Biochemist: The target is the S23 ribosomal protein: MKRHNYKNLKIWSIGIEIVDMVFIMTEKFPKEEKFGLISQINRCSISIPSNIAEGSSRSDKSFSHFIDIALGSSFELETQMIIAFKRKDITQEELNNIEEKLAEFQKMTMSFQNKL

The starting design is an 84-residue minibinder: MSRAQRAKILFEALTKVIRTATEEEDKAVLELNGAFLELMANPPPTLAIQKAIMKAKAAELFKDSPKEKRDIISNALDEIFDNP

Folding the sequences together gives this model.
Amino acid sequence: MKRHNYKNLKIWSIGIEIVDMVFIMTEKFPKEEKFGLISQINRCSISIPSNIAEGSSRSDKSFSHFIDIALGSSFELETQMIIAFKRKDITQEELNNIEEKLAEFQKMTMSFQNKL
Amino acid sequence: MSRAQRAKILFEALTKVIRTATEEEDKAVLELNGAFLELMANPPPTLAIQKAIMKAKAAELFKDSPKEKRDIISNALDEIFDNP
Repeated sequence: MKRHNYKNLKIWSIGIEIVDMVFIMTEKFPKEEKFGLISQINRCSISIPSNIAEGSSRSDKSFSHFIDIALGSSFELETQMIIAFKRKDITQEELNNIEEKLAEFQKMTMSFQNKL
Repeated sequence: MSRAQRAKILFEALTKVIRTATEEEDKAVLELNGAFLELMANPPPTLAIQKAIMKAKAAELFKDSPKEKRDIISNALDEIFDNP
């Protein structure tokens, strides 16, 4: 049974990068955001690398379960970012950048999960 | 069916709705998406209970939406919770 050092995992590093991108964006949102969107987006982004880190200390079967959680959060975050764009809280360029990073995360993480 | 697969199905359905959504429908999408995440983090004992909670929430949130949009969401929730 193999345990992973999560800091060496590319999927964790991409997750951290997503968190950094998200916090930079939400810092610029109007603070009176009507839907509580800032808090929801920030929490969802943090869930991604957090679940990878948690799962990395466990068996491969358990790790796969935590990877499911991280992937689910990535789809939820993508939905939130599309709505942020419609609300003009982020630019088209910002949306394109985060969607590209999320797609990279999703593809790489699904591939990693299949090998467990 | 994995949690990730369930989330992807919901994401795809909500993306179809968002394309022509009103501001009120965008709000409903965010609320439904958040309720789904909370439910998946602390799921009730059975898929039947989970389905009932989510379908009731969707029906209330989208009660004034066109039938096409309500059906997109309802069908996605059926797919999500009718497949163990």

Where do they meet?

Structural biologist: Every structure and outcome here is a computed prediction, not an experimental measurement. Two binder helices lie against a mostly helical site. On helix 1, R3, A4, A7, K8, F11 and I18 follow the target from D68 to K86. On helix 2, E23 and D26 form salt bridges with target R87 and K86, respectively, L30 sits in a largely hydrophobic patch, and N33 and L37 meet target E76.

Biochemist: That is our parent sequence until a mutant outranks it. Where does R3→L with A21→Q land relative to it?

Structural biologist: Below it, in the prediction. R3 rests against target D68 and I69, while leucine keeps only D68. Loop position 21 grazes target K86 either way. The lost contact may matter, but neither change is tested alone.

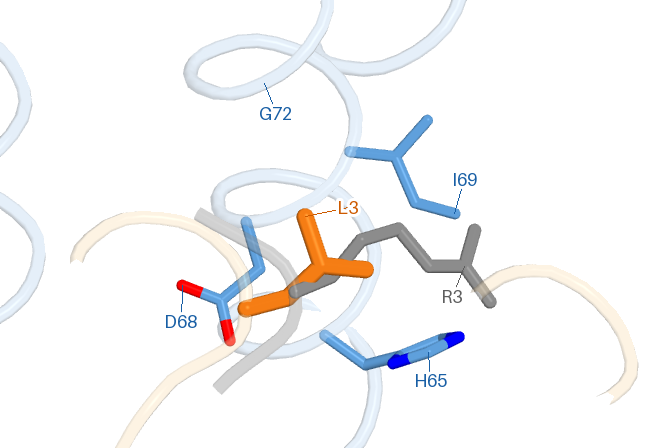
R3→L, with the old side chain gray, the new one orange, and target H65, D68, I69 and G72 blue. Here and below, any dashes link polar atoms that lie close in one sampled model; the discussion ignores those that don't recur across predictions.

Biochemist: Would A4→G with L30→E make the binder better?

Structural biologist: Probably not; it looks worse. A4 normally touches target D68 and L71, and L30 nestles among target F35, L37, Q80 and I83. The mutant cannot be placed reliably. Glycine may loosen helix 1, and glutamate would bring charge into a greasy patch.

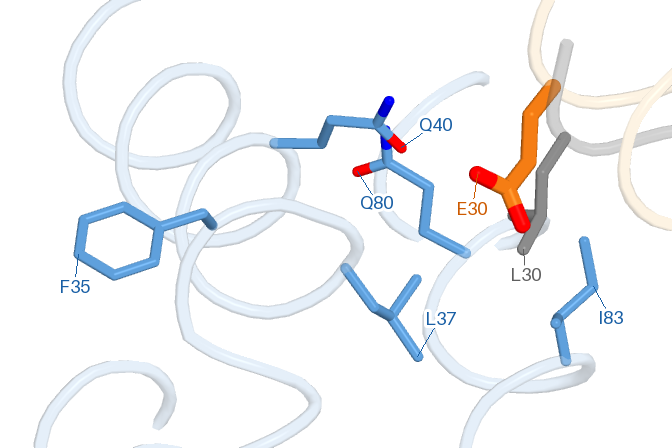
L30→E beside target F35, L37, Q40, Q80 and I83.

Biochemist: Explain what D26→E does to binding.

Structural biologist: It leaves predicted binding about unchanged. The longer acid on helix 2 still touches target I83 and pairs with K86, adding a salt bridge to R87. However, binder I18 loses its packing and backbone hydrogen bond with target K86, so gains and losses may cancel.

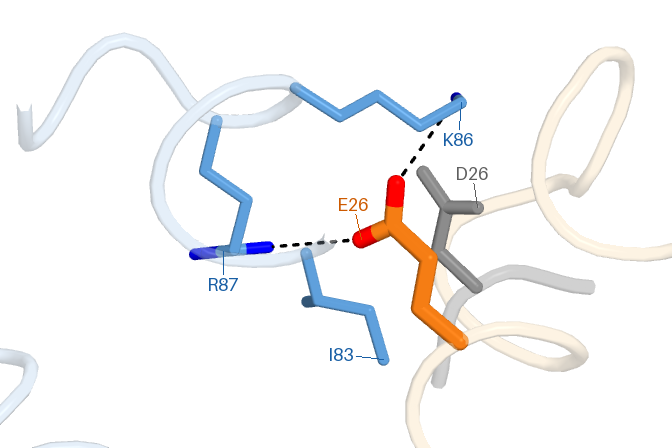
D26→E near target I83, K86 and R87.

Biochemist: How would you rate L30→Q?

Structural biologist: Very harmful, most likely. Leucine's fit against target F35, L37, Q80 and I83 gives way to an uncertain binding arrangement. Glutamine is uncharged, which suggests that polarity alone is enough to upset this patch.

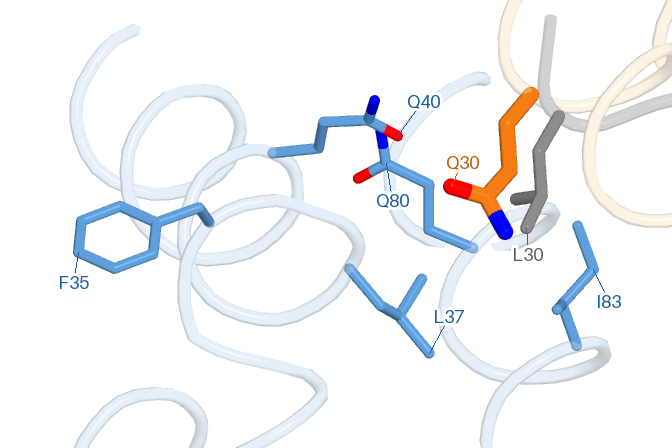
L30→Q among target F35, L37, Q40, Q80 and I83.

Biochemist: Where does the mutant with F11→Y and K27→S land?

Structural biologist: It is predicted to fall below the parent sequence. F11 lies against target F75, E78, T79 and I82. Tyrosine adds a hydrogen bond to E78 but loses I82. On helix 2, serine gives up lysine's contact with target F35 and only brushes R87. Either loss of nonpolar contact could be responsible.

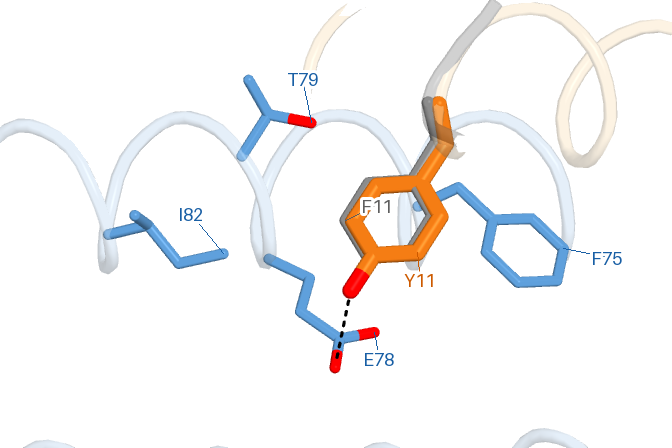
F11→Y against target F75, E78, T79 and I82.

Biochemist: Would F11→I improve the binder?

Structural biologist: Probably not; it looks far worse, and no dependable complex emerges. Isoleucine is hydrophobic too, but its shorter, branched shape presumably cannot span the target from F75 to I82 as the flat ring does.

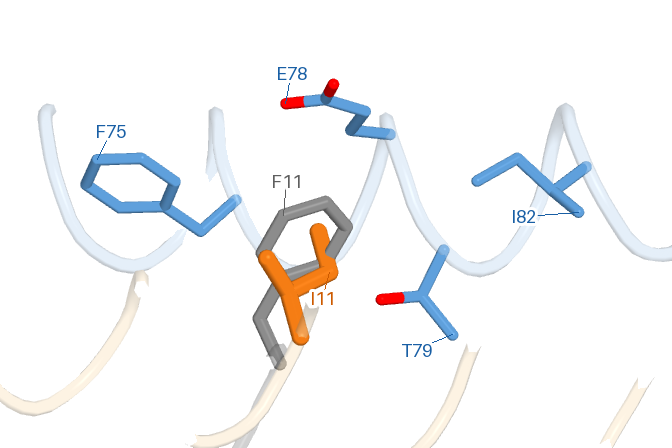
F11→I with target F75, E78, T79 and I82.

Biochemist: What do S2→Y and E23→L together do to binding?

Structural biologist: They leave modelled binding much the same. Loop residue 2 loses its faint touch on target D68, and leucine cannot keep the salt bridge to target R87. Meanwhile, the backbone of binder A4 gains a hydrogen bond to target D68. Either that compensates, or the bridge contributes little.

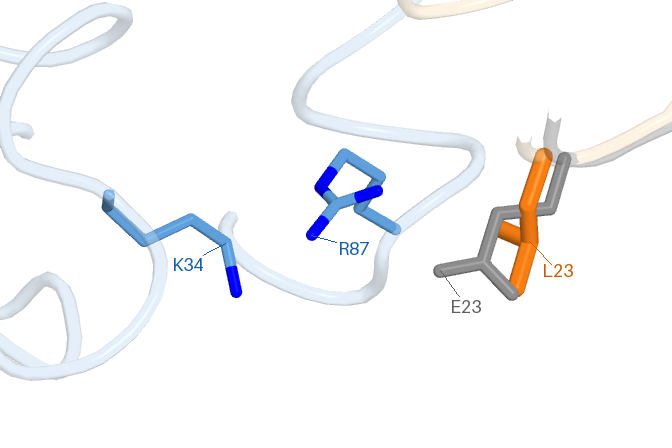
E23→L near target K34 and R87.

Biochemist: Rate E23→A on its own.

Structural biologist: Neutral, most likely. Alanine drops the salt bridge to target R87 and makes no lasting contact in its place. The bridge seems dispensable, perhaps because water competes for both charges.

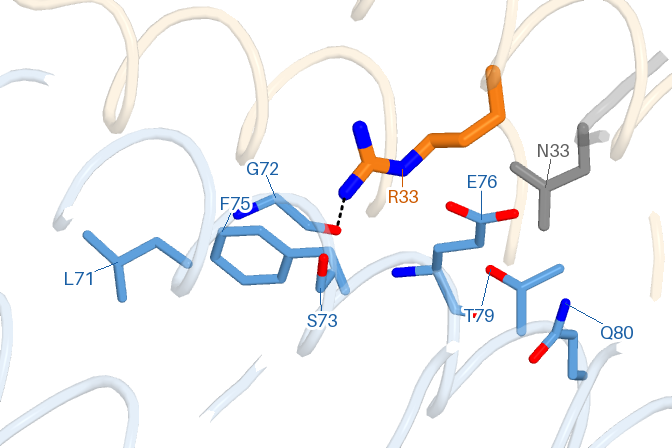
N33→R beside target G72, F75, E76, T79 and Q80.

Biochemist: Stepping back one place in the order, where does N33→R, the mutant just before E23→A, land?

Structural biologist: Far below the same parent sequence, by prediction. N33, on helix 2, hydrogen-bonds to the backbone of target E76 and fits against E76 and T79. With arginine, the binder has no trustworthy placement. A short amide seems suited to this close approach, where a long, charged chain may not fit. Neither this change nor E23→A is carried forward.

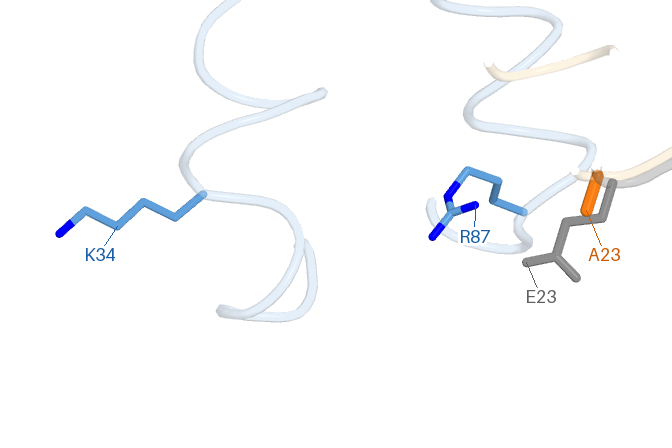
E23→A near target K34 and R87.

Biochemist: Would E23→G with V29→A make the binder better?

Structural biologist: Probably not; it looks worse. Glycine loses the bridge to target R87, but so does alanine, without penalty. V29 skims target T79 and I83, whereas A29 skims only I83. Glycine's flexibility in helix 2 or the smaller side chain at 29 could explain the decline.

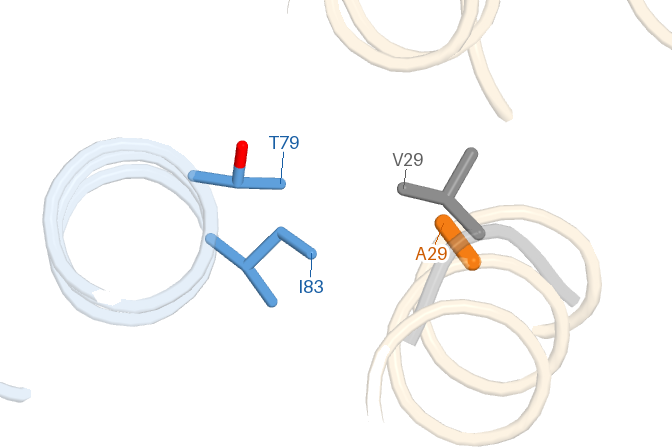
V29→A beside target T79 and I83.

Biochemist: Explain what E23→R does to binding.

Structural biologist: Predicted binding stays about level, even though a positive charge now sits near target R87 in place of a salt bridge. That strengthens the inference that charge matters little at binder position 23.

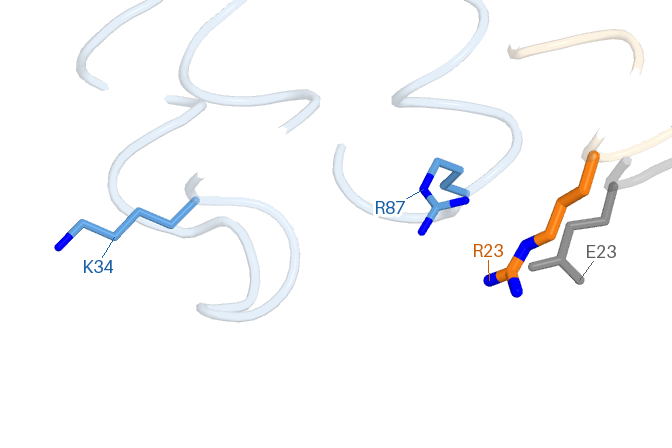
E23→R near target K34 and R87.

Biochemist: How do you rate R3→Y?

Structural biologist: Strongly beneficial, most likely, and this mutant becomes the parent sequence. Tyrosine keeps target D68 and loses I69, while binder A4 gains a backbone hydrogen bond to D68. The ring may seat the start of helix 1 better. Still, that bond also appears in the neutral mutant with S2→Y and E23→L, so the contacts do not fully explain the gain.

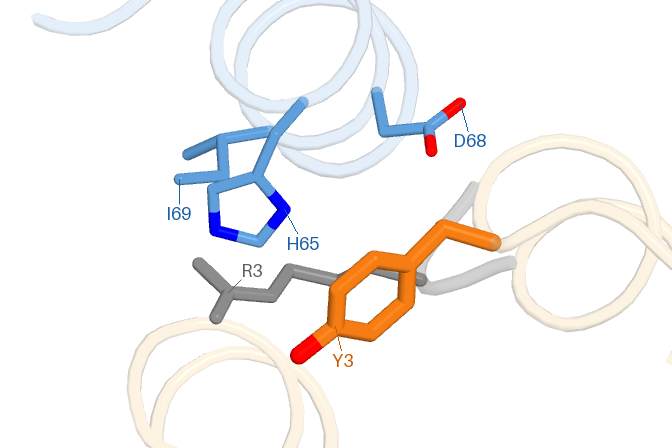
R3→Y beside target H65, D68 and I69.

Biochemist: Where does G34→D land relative to this parent sequence?

Structural biologist: Below it, as modelled. G34, on helix 2, only just reaches target E76. Aspartate puts another negative charge beside that glutamate, so repulsion is a likely cause.

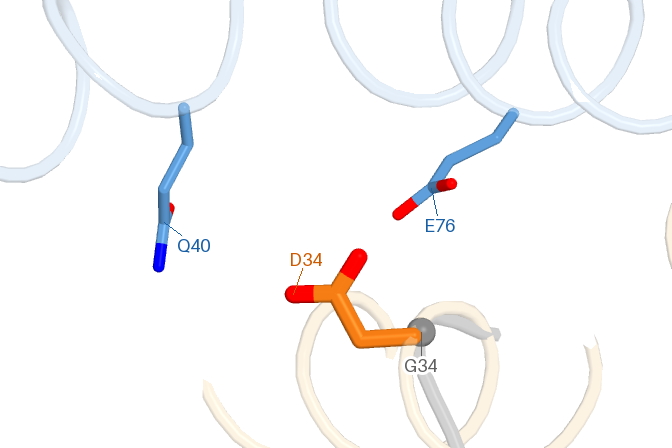
G34→D near target Q40 and E76.

Biochemist: Would K27→V with L37→Q improve the binder?

Structural biologist: Probably not; it looks worse. K27 has no stable contact in this parent sequence, and valine reaches target F35. Binder L37 now lies on target G72 and S73, which glutamine exchanges for packing and a hydrogen bond with E76. Binder L30 and N33 gain contacts too, so the decline has no clear explanation, though leaving target G72 might contribute.

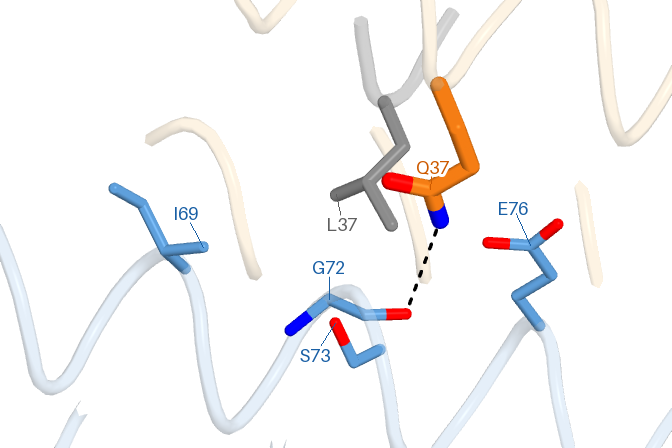
Binder L37→Q beside target I69, G72, S73 and E76.

Biochemist: What does the binder change L37→H do to binding?

Structural biologist: It enhances predicted binding and joins Y3 in the parent sequence. Histidine keeps target G72 and trades S73 for E76. Elsewhere, binder S2 and the Y3 backbone gain hydrogen bonds to target D68, and binder A7 meets target F75. A polar ring may suit a surface with glycine on one side and an acid on the other.

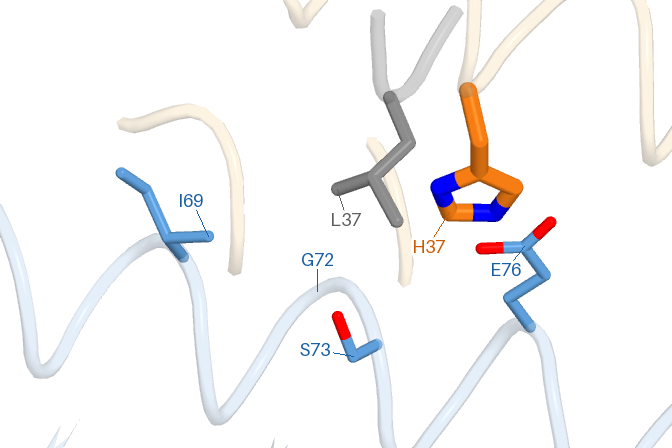
Binder L37→H beside target I69, G72, S73 and E76.

Biochemist: Rate R19→E.

Structural biologist: Neutral, most likely. Neither residue at this helix 1 position holds a contact with the target. Binder E23 regains target R87 and binder L30 regains target F35, while binder V29 loses target I83, with no evident net effect.

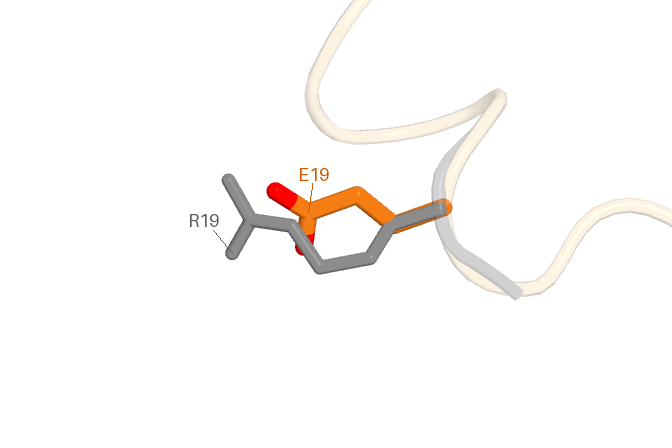
R19→E, with no target residue close enough to be drawn.

Biochemist: Where does A21→G land?

Structural biologist: On par with the parent sequence, in the prediction. This loop residue now hydrogen-bonds to target K86 through its backbone, which glycine also does, so the methyl group appears unnecessary. Binder L30 picks up target F35, but the change is not kept.

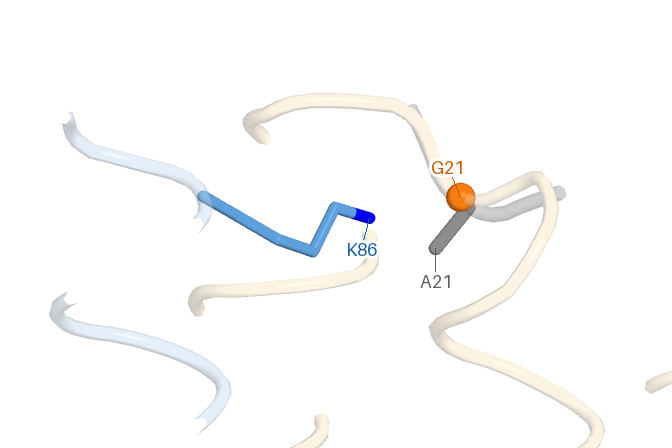
A21→G near target K86.

Biochemist: Would F11→H with D26→L make the binder better?

Structural biologist: Probably, yes, and both enter the parent sequence. Histidine keeps a ring against target F75 and E78 and hydrogen-bonds to T79, though it loses I82. Leucine gives up target I83 and the K86 salt bridge, resting instead against F35 and K86.

The hydrogen bonding to target K86 moves from the backbones of binder I18 and A21 to that of R19. Binder L14 meets target T79, binder E23 pairs with target R87, and binder L30 loses target Q80. The polar ring, the added hydrophobic surface or both may help; neither change is isolated.

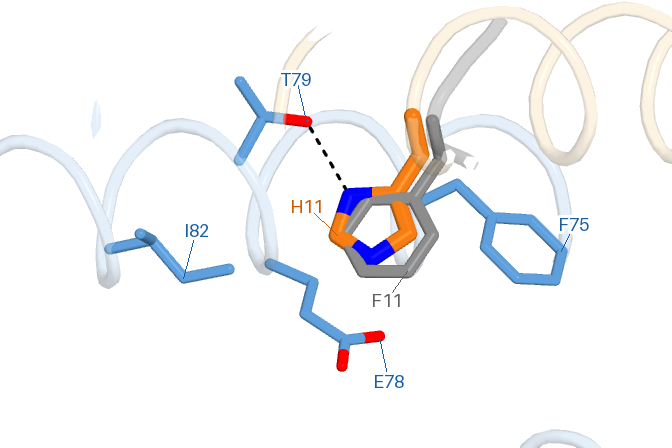
F11→H against target F75, E78, T79 and I82.

Biochemist: Explain what K8→R does to binding.

Structural biologist: It is expected to leave binding about the same, so K8 stays. Both residues lean from helix 1 onto target F75, and their long, positively charged chains probably serve equally well.

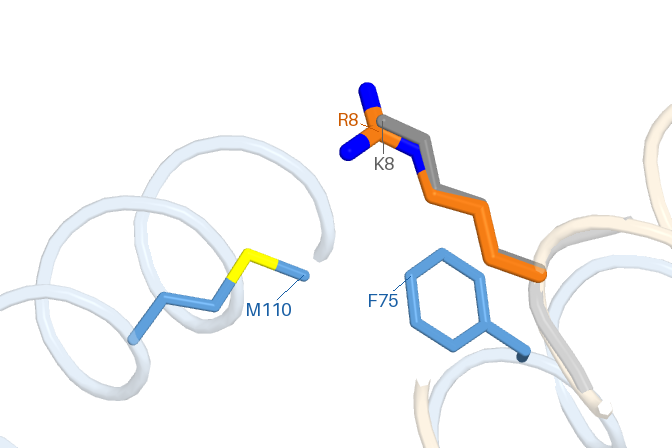
K8→R near target F75 and M110.

Biochemist: Which design is best overall?

Structural biologist: The one carrying R3→Y, F11→H, D26→L and L37→H. It ranks far above the start, with a confidently predicted interface.

Its sequence is: MSYAQRAKILHEALTKVIRTATEEELKAVLELNGAFHELMANPPPTLAIQKAIMKAKAAELFKDSPKEKRDIISNALDEIFDNP

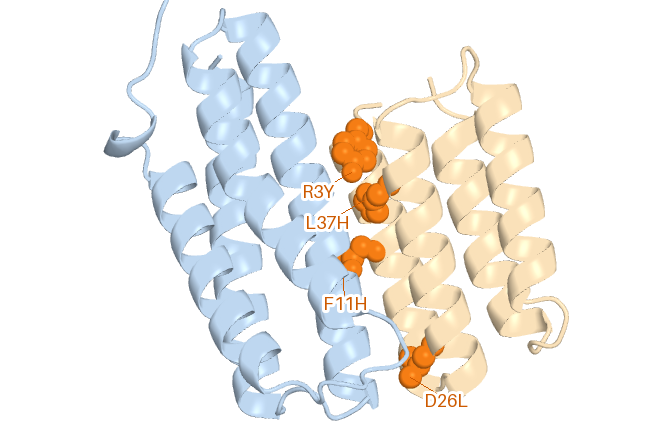
The final complex, with the target pale blue, the binder pale orange, and side chains that differ from the start as orange spheres.

Biochemist: What does this target want from a binder?

Structural biologist: The predictions favor an interface built on binder positions 11, 30 and 33: a flat ring at 11 against target F75 and E78, leucine at 30 among target F35, L37 and I83, and asparagine at 33 reaching the backbone of target E76. They also favor tyrosine at 3 beside target D68, histidine at 37 beside target E76, and histidine at 11 in combination with leucine at 26.

They disfavor isoleucine at 11, polar residues at 30, arginine at 33 and an acid at 34. Reversing the charge at binder 19 or 23 makes little difference. Overall, the predictions favor close fit and well-placed hydrogen bonds over extra salt bridges at the edge of the site.